# Designing a minibinder for a DUF4176 protein

The target is a DUF4176 domain-containing protein from Erysipelotrichales.

Target sequence: MKKEALRNILPIGSVVTLQKGRKKLMIIGRIQEDQYTNTLYEYAAVLYPEGVLNASELYMFQGEDIDRIYHVGLQEEEEFAFRSFMEQKLQDMNLLE

Starting binder: MVKEETFQLDENVTLTLYYGDGDIYVQVEIKEDDGPRYQFPVVDSEEELEEVFEEVRELIEELR

A model of the two together, with the target as the first chain:
């Protein structure tokens, strides 16, 4: 995972559209591994405004797939601490470039 | 404690700085007719922060 992608990673609750779609998505997870491909995705999202309609339906994508950001989720002490934790964990696992 | 500084650079463009856990995070909000749009530039130094302010001022001129 590129270090730059982690530095400006969007918080959960952020609402975006992707370059290949027009439907808004709400980010609910970050740094998610696809267990079948071992691909590390920066984001996991559900449909906006519908939310979780199917518990197994998640849209996984990278930051570079995002076209427009409509809302940035809550950014405060806990969010920034969690970003530091994610960076350290990825560094310890040798998954940062 | 997280510190936040907000700069209203134009009627429709707001830049917010968050100082968290030893890092600086920059958020640019742009008000458009169909709702807000955000940019999230990466900033690793005060020099880069100054560059972001200049780039946003140029963006404001282009939007006019």
């Amino acid at each position: 995972m590129k270090k730059e992608a982690l530095r400006n990673i969007l918080p959960i609750g952020s609402v975006v559209t992707l370059q290949k779609g027009r439907k808004k998505l709400m980010i609910i997870g970050r740094i998610q591994e696809d267990q079948y491909t071992n691909t590390l995705y920066e984001y996991a999202a559900v449909l906006y405004p519908e939310g979780v309609l199917n518990a197994s339906e998640l849209y996984m994508f990278q930051g570079e797939d995002i076209d427009r950001i409509y809302h940035v989720g809550l950014q405060e002490e806990e969010e920034f601490a969690f970003r530091s934790f994610m960076e350290q964990k990825l560094q310890d696992m040798n998954l940062l470039e | 404690m997280v510190k936040e500084e907000t700069f209203q650079l134009d009627e429709n463009v707001t830049l917010t700085l968050y100082y968290g856990d030893g890092d600086i995070y920059v958020q640019v909000e742009i008000k458009e007719d169909d709702g807000p749009r955000y940019q999230f530039p990466v900033v690793d130094s005060e020099e880069e922060l100054e560059e972001v302010f200049e780039e946003v001022r140029e963006l404001i001129e282009e939007l006019r």

Every structure and binding outcome here is a computational prediction, not a measurement.

## The binder's strands and loops

Problem: In the model, does D23L/E32D/R37A/V42L tighten or loosen the complex?

Solution: It loosens the modelled complex, so the starting design remains the parent, the best design so far. Neither binder docks convincingly, so contacts cannot explain the difference.

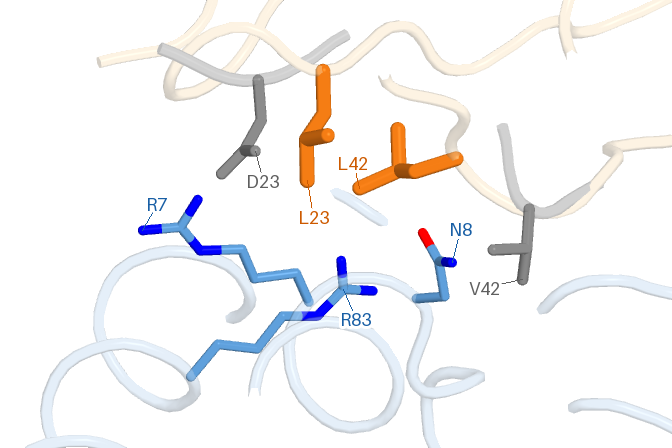
V42L and D23L near target Arg7, Asn8 and Arg83 in an overlay, with old side chains gray, new ones orange and target residues blue. Here and below, any dashes link polar atoms that lie close in one sampled model; the text counts only contacts that most of the models share.

Problem: What is the expected binding outcome of D21N/Q39E?

Solution: Likely comparable to the parent, which stays. Binder Asn21, in a loop, rests on target Phe80 and hydrogen-bonds to its backbone and to target Ser84, without a clear benefit. Binder Glu39 finds no lasting partner.

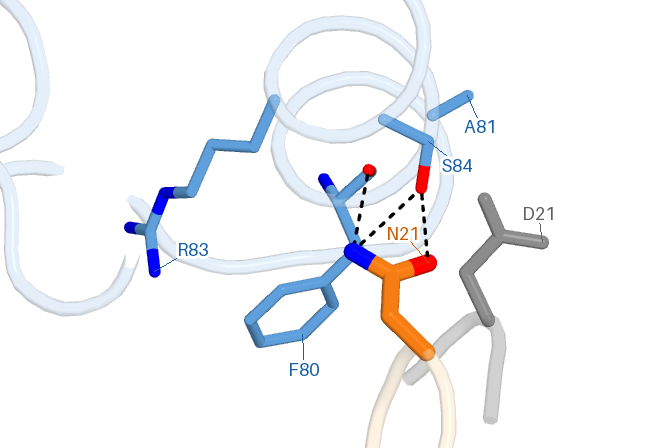
D21N beside target Phe80, Ala81, Arg83 and Ser84.

Problem: Would you expect V2L/E32F to help the binder engage the target?

Solution: No, it is predicted to hinder engagement and is dropped. Both substitutions put larger hydrophobic groups in loops, but without a reliable placement the cause is unclear.

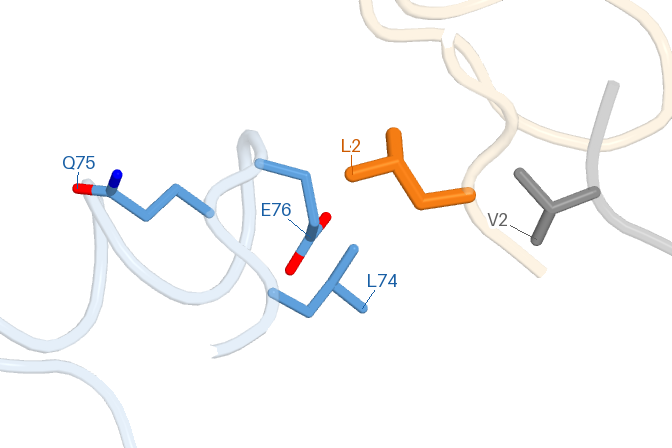
V2L in an overlay near target Leu74, Gln75 and Glu76.

## The surface between target Asn8 and Phe80

Problem: Does Y18R/G20Y/Q27L/F40Y tighten or loosen the modelled complex?

Solution: It tightens the modelled complex and becomes the parent. The binder now takes a definite position, with its Arg18 and Tyr20 against target Phe80 and its Leu27 against target Val72. Binder Tyr40 lies on target Leu10 and Gln75 and hydrogen-bonds to Gln75 and Arg83. Tyrosine supplies a ring that glycine lacks and a hydroxyl that phenylalanine lacks, though no single substitution can be credited.

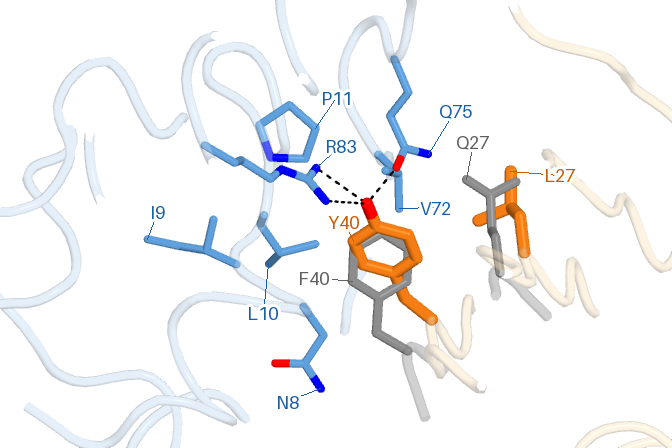
F40Y and Q27L with target Leu10, Val72, Gln75 and Arg83.

Problem: How is Y20R/L27P/E32P expected to bind relative to the parent?

Solution: Likely far worse, and it is discarded. The variant no longer docks reliably. It gives up the ring on target Phe80 and the leucine on target Val72, whereas binder Glu32 only grazes target Arg68 in the parent. Proline may also disrupt the third strand at position 27.

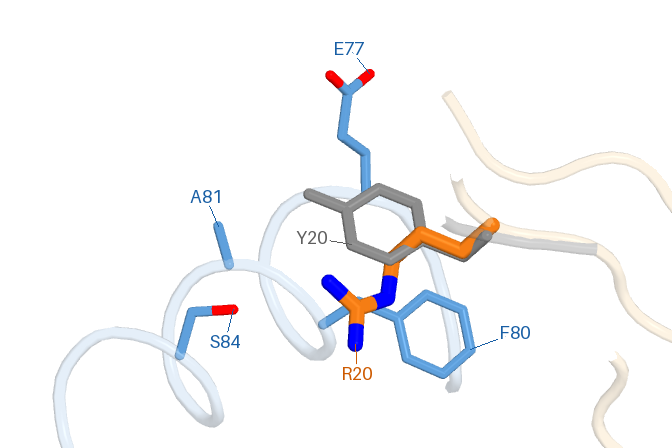
Y20R overlaid on the parent's pose, near target Glu77, Phe80 and Ala81.

Problem: Should P41K help the binder engage?

Solution: Yes, it is predicted to help greatly and is carried forward. Binder Pro41 has no persistent contact, and Lys41 only brushes target Asn8, so the benefit looks indirect. Removing proline restores a backbone NH and may let the fourth strand settle better.

Binder Val42 trades packing against target Asn8 for a backbone hydrogen bond to target Arg7. Binder Tyr20 and Tyr25 gain packing against target Glu77 and Arg83 respectively, while binder Asp23 loses its salt bridge to target Arg7.

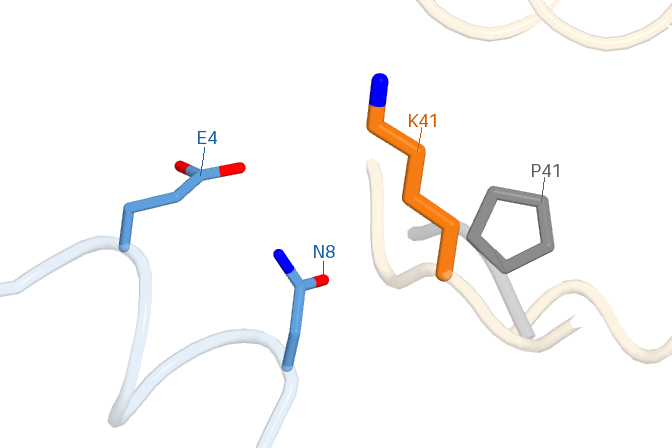
P41K near target Glu4 and Asn8.

Problem: In the model, does Y25L tighten or loosen the complex?

Solution: It loosens the modelled complex greatly, so binder Tyr25 stays. This third-strand tyrosine lies against target Phe80 and Arg83 and hydrogen-bonds to the latter, while leucine keeps only Phe80. Binder Tyr20 also slips off target Glu77 and Ala81. Hydrophobicity alone seems insufficient here without tyrosine's reach and polar tip.

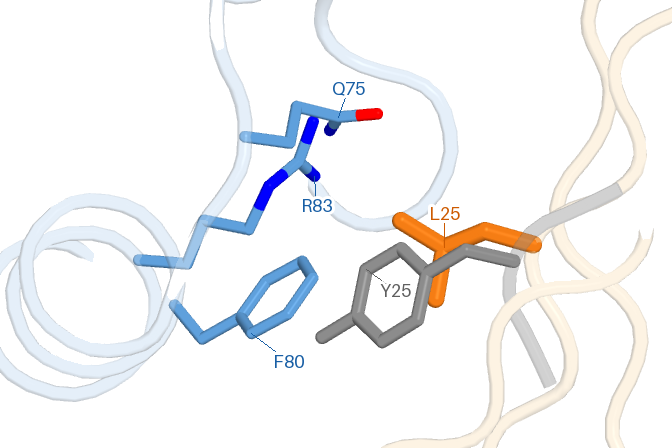
Y25L with target Gln75, Phe80 and Arg83.

Problem: What binding outcome is expected for M1G/D21E?

Solution: Likely improved, and it becomes the parent. Binder Met1 only skims target Glu77, whereas Gly1 hydrogen-bonds to it through the backbone, perhaps helped by glycine's flexibility. Neither acid at binder position 21 holds a contact. Binder Arg18 gains packing against target Gln75, and binder Tyr40 loses its Gln75 hydrogen bond but reaches target Pro11 and Val72.

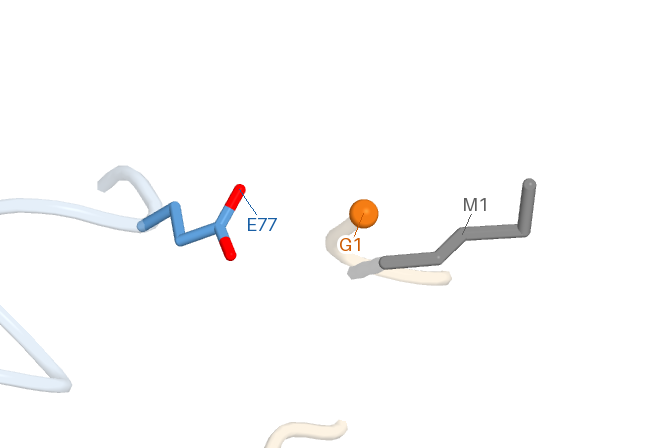
M1G beside target Glu77.

Problem: Would you expect Y20D/Y25E to aid engagement?

Solution: No, it is predicted to hinder engagement severely and is dropped. The parent's two tyrosines cover target Glu77, Phe80, Ala81 and Arg83, while the variant has no dependable placement. Carboxylates probably make poor partners for Phe80, and binder Asp20 could repel target Glu77.

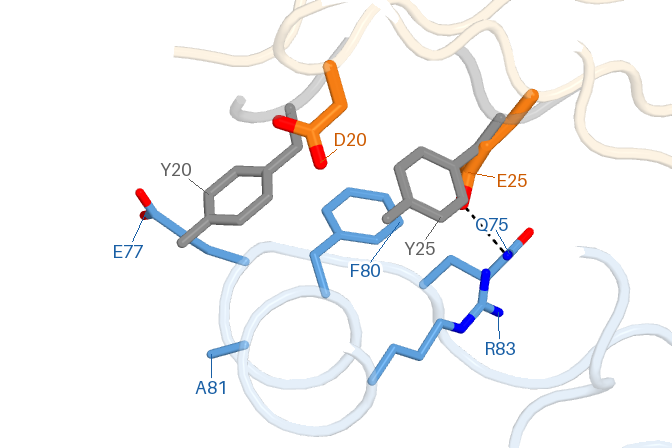
Y25E and Y20D with target Glu77, Phe80 and Arg83.

Problem: Does G1E/L9M/R18Y/Y40W tighten or loosen the computed complex?

Solution: It loosens the computed complex greatly, and the parent stands. Binder Trp40 gains target Phe80 and a hydrogen bond to the target's Ile9 backbone, but loses tyrosine's contact with Pro11 and its bond to Arg83. Binder Glu1 loses the backbone bond to target Glu77. Either lost bond may matter, since binder Tyr18 keeps arginine's partners and position 9 stays out of contact.

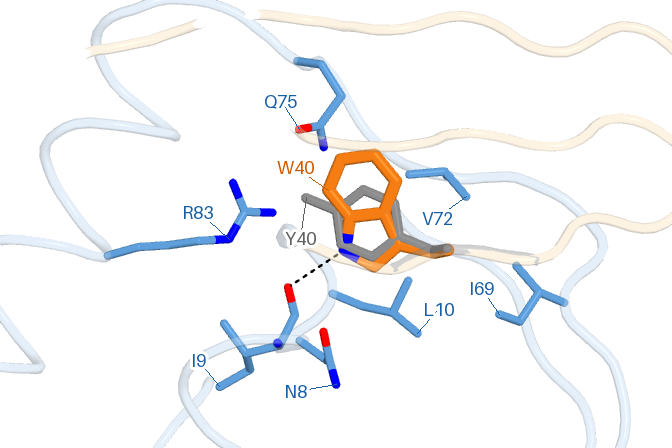
Y40W among target Ile9, Leu10, Val72, Gln75 and Arg83.

Problem: How should Y25M/V42Y compare with the parent in predicted binding?

Solution: Likely much impaired, so it is not kept. Binder Met25, like leucine earlier, holds target Phe80 but misses Arg83. Binder Tyr42 still leans on target Arg7 but loses valine's backbone bond to it, and binder Glu48 loses its Arg7 salt bridge. At target Gln75, binder Tyr40 regains a hydrogen bond as binder Arg18 lets go. Both substitutions could contribute.

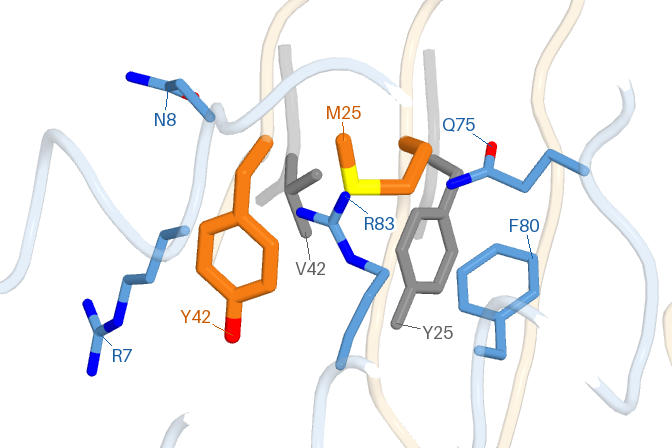
V42Y and Y25M with target Arg7, Asn8, Phe80 and Arg83.

## Around target Gln75, Arg68 and Arg7

Problem: Would D23N/L27T/V43I be expected to help engagement?

Solution: Yes, it is predicted to help and becomes the parent. Binder Thr27 exchanges leucine's contact with target Val72 for a hydrogen bond to target Gln75. Threonine suits a strand and offers a hydroxyl, a plausible but unisolated explanation. Binder position 23 still lacks a regular partner, and position 43 still just grazes target Arg7. Binder Tyr20 and Tyr40 release target Ala81 and Pro11 respectively.

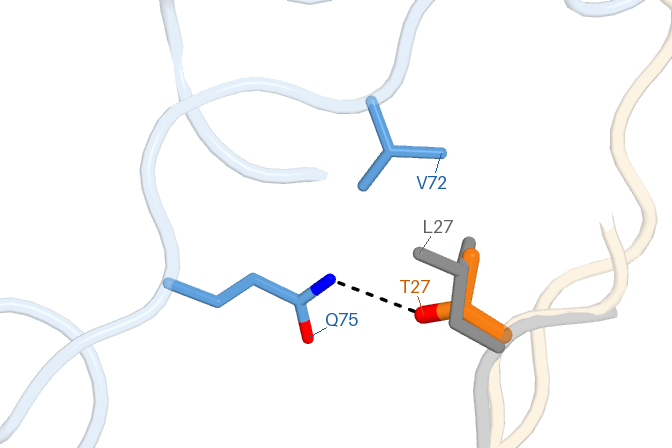
L27T beside target Val72 and Gln75.

Problem: In the model, does R18E/P36G tighten or loosen the complex?

Solution: It loosens the modelled complex and is dropped. Binder Glu18 stays on target Phe80 and now hydrogen-bonds to target Gln75, but binder Thr27 loses its own Gln75 bond, suggesting competition. Binder Gly36 keeps proline's backbone bond to target Arg68 while neighbouring Gly35 loses one, possibly through added flexibility.

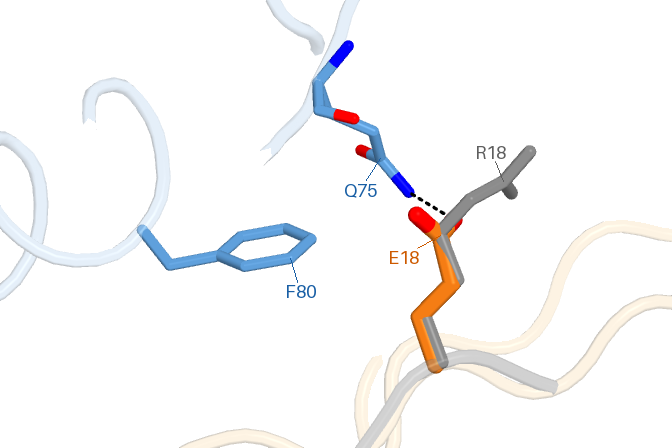
R18E with target Gln75 and Phe80.

Problem: What is the expected binding outcome of T27Q/D34L/G35Y/V42Y?

Solution: Likely far worse than the parent, which stays. Binder Gln27 keeps the bond to target Gln75, binder Tyr35 adds packing against target Lys24 and Tyr70, and binder Tyr42 adds packing against target Asn8. However, binder Leu34 cannot keep aspartate's salt bridge to target Arg68, although binder Glu32 forms one instead. Binder Asp44 and Glu48 both lose their bridges to target Arg7. Extra bulk apparently does not replace these charge pairs.

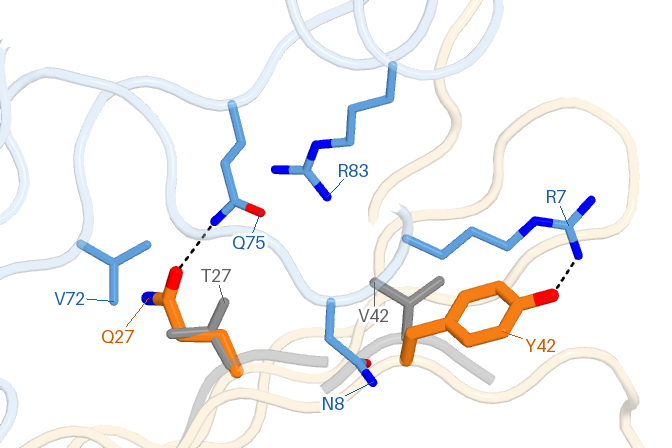
V42Y and T27Q with target Arg7, Asn8, Val72 and Gln75.

Problem: Should T6V/L9M/I60V help the binder engage?

Solution: No, predicted engagement seems unaffected, and the parent is retained. These positions, in the binder's first strand and its helix, have no sustained contact with the target before or after.

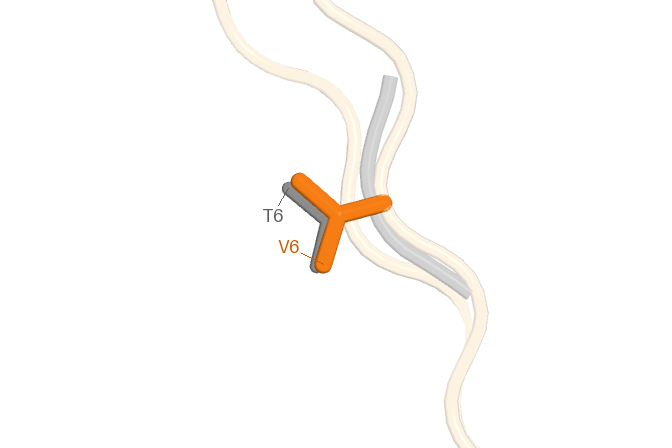
T6V, with no target residue close enough to draw.

Problem: Does R18S/T27N/R37E/Y38I tighten or loosen the modelled complex?

Solution: It loosens the modelled complex and is set aside. Binder Ser18 and Asn27 both lose target Gln75, with Ser18 keeping target Phe80 and Asn27 merely brushing target Val72. Binder Glu37 still rests on target Arg68. Binder Ile38 preserves backbone pairing with target Ile69 and packing from Ile69 to Val72, and binder Pro36 gains target Tyr70. The losses at Gln75 are therefore the likelier cause.

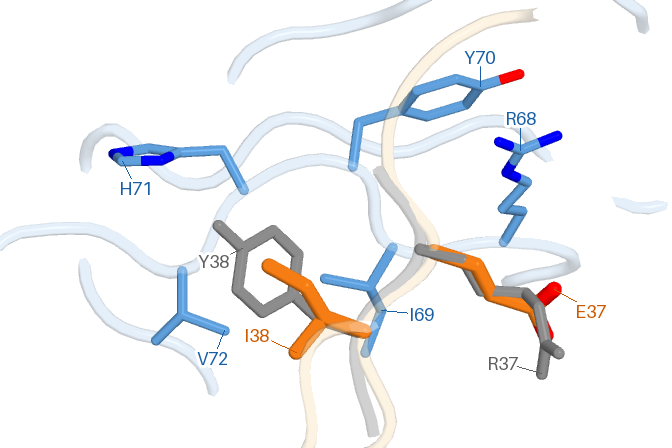
Y38I and R37E along target Arg68 to Val72.

Problem: How is V42I/I43K expected to bind relative to the parent?

Solution: Likely far worse, and it is discarded. In the parent, binder Val42 makes backbone bonds to target Arg7 and Asn8, and binder Ile43 skims Arg7. The variant cannot be placed reliably. Lysine might repel Arg7, or isoleucine might crowd it.

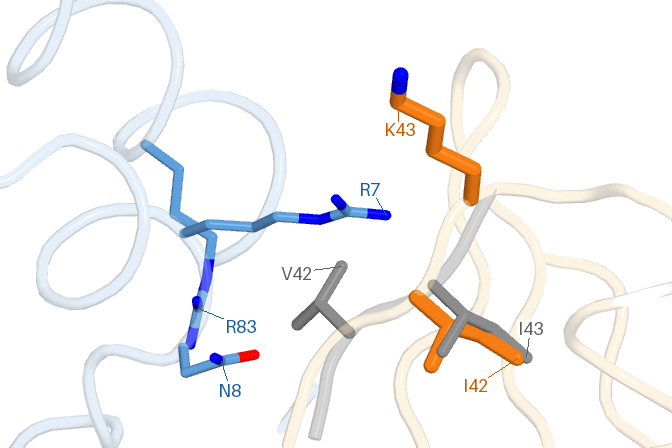
V42I and I43K overlaid on the parent's pose, near target Arg7, Asn8 and Arg83.

## The whole interface

The best design carries M1G/Y18R/G20Y/D21E/D23N/Q27T/F40Y/P41K/V43I. It has a confidently modelled interface and is predicted to bind far better than the start.

Final binder: GVKEETFQLDENVTLTLRYYEGNIYVTVEIKEDDGPRYQYKVIDSEEELEEVFEEVRELIEELR

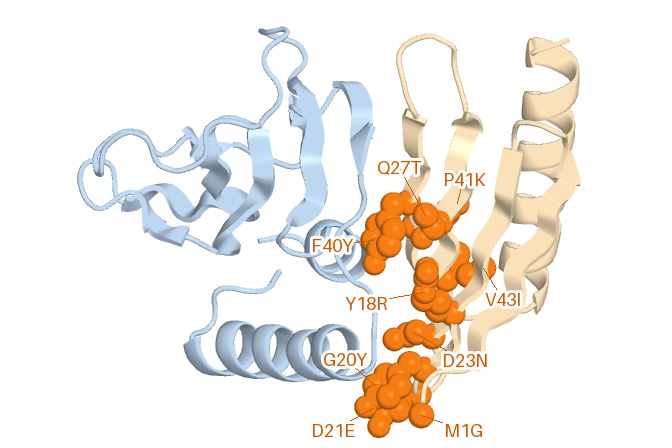
The final complex, with the target pale blue, the binder pale orange and side chains that differ from the start as orange spheres.

The predictions favor a binder whose fourth strand pairs with target Ile69 through the backbone at position 38 and reaches target Arg7 and Asn8 through Val42. They favor binder tyrosines at 20 and 25 around target Phe80, and another at 40 that covers target Leu10 and Val72 and bonds to Arg83. Binder Arg18 and Thr27 engage target Gln75. Acidic binder residues meet the target's arginines: Asp34 at Arg68, and Asp44 and Glu48 at Arg7.

The clearest things to avoid in the binder, each tested alone, are proline at 41 and leucine at 25. Combined substitutions also argue, less directly, against charges at 20 or 25, tryptophan at 40, side chains larger than valine at 42, and changes that break the salt bridges to target Arg7.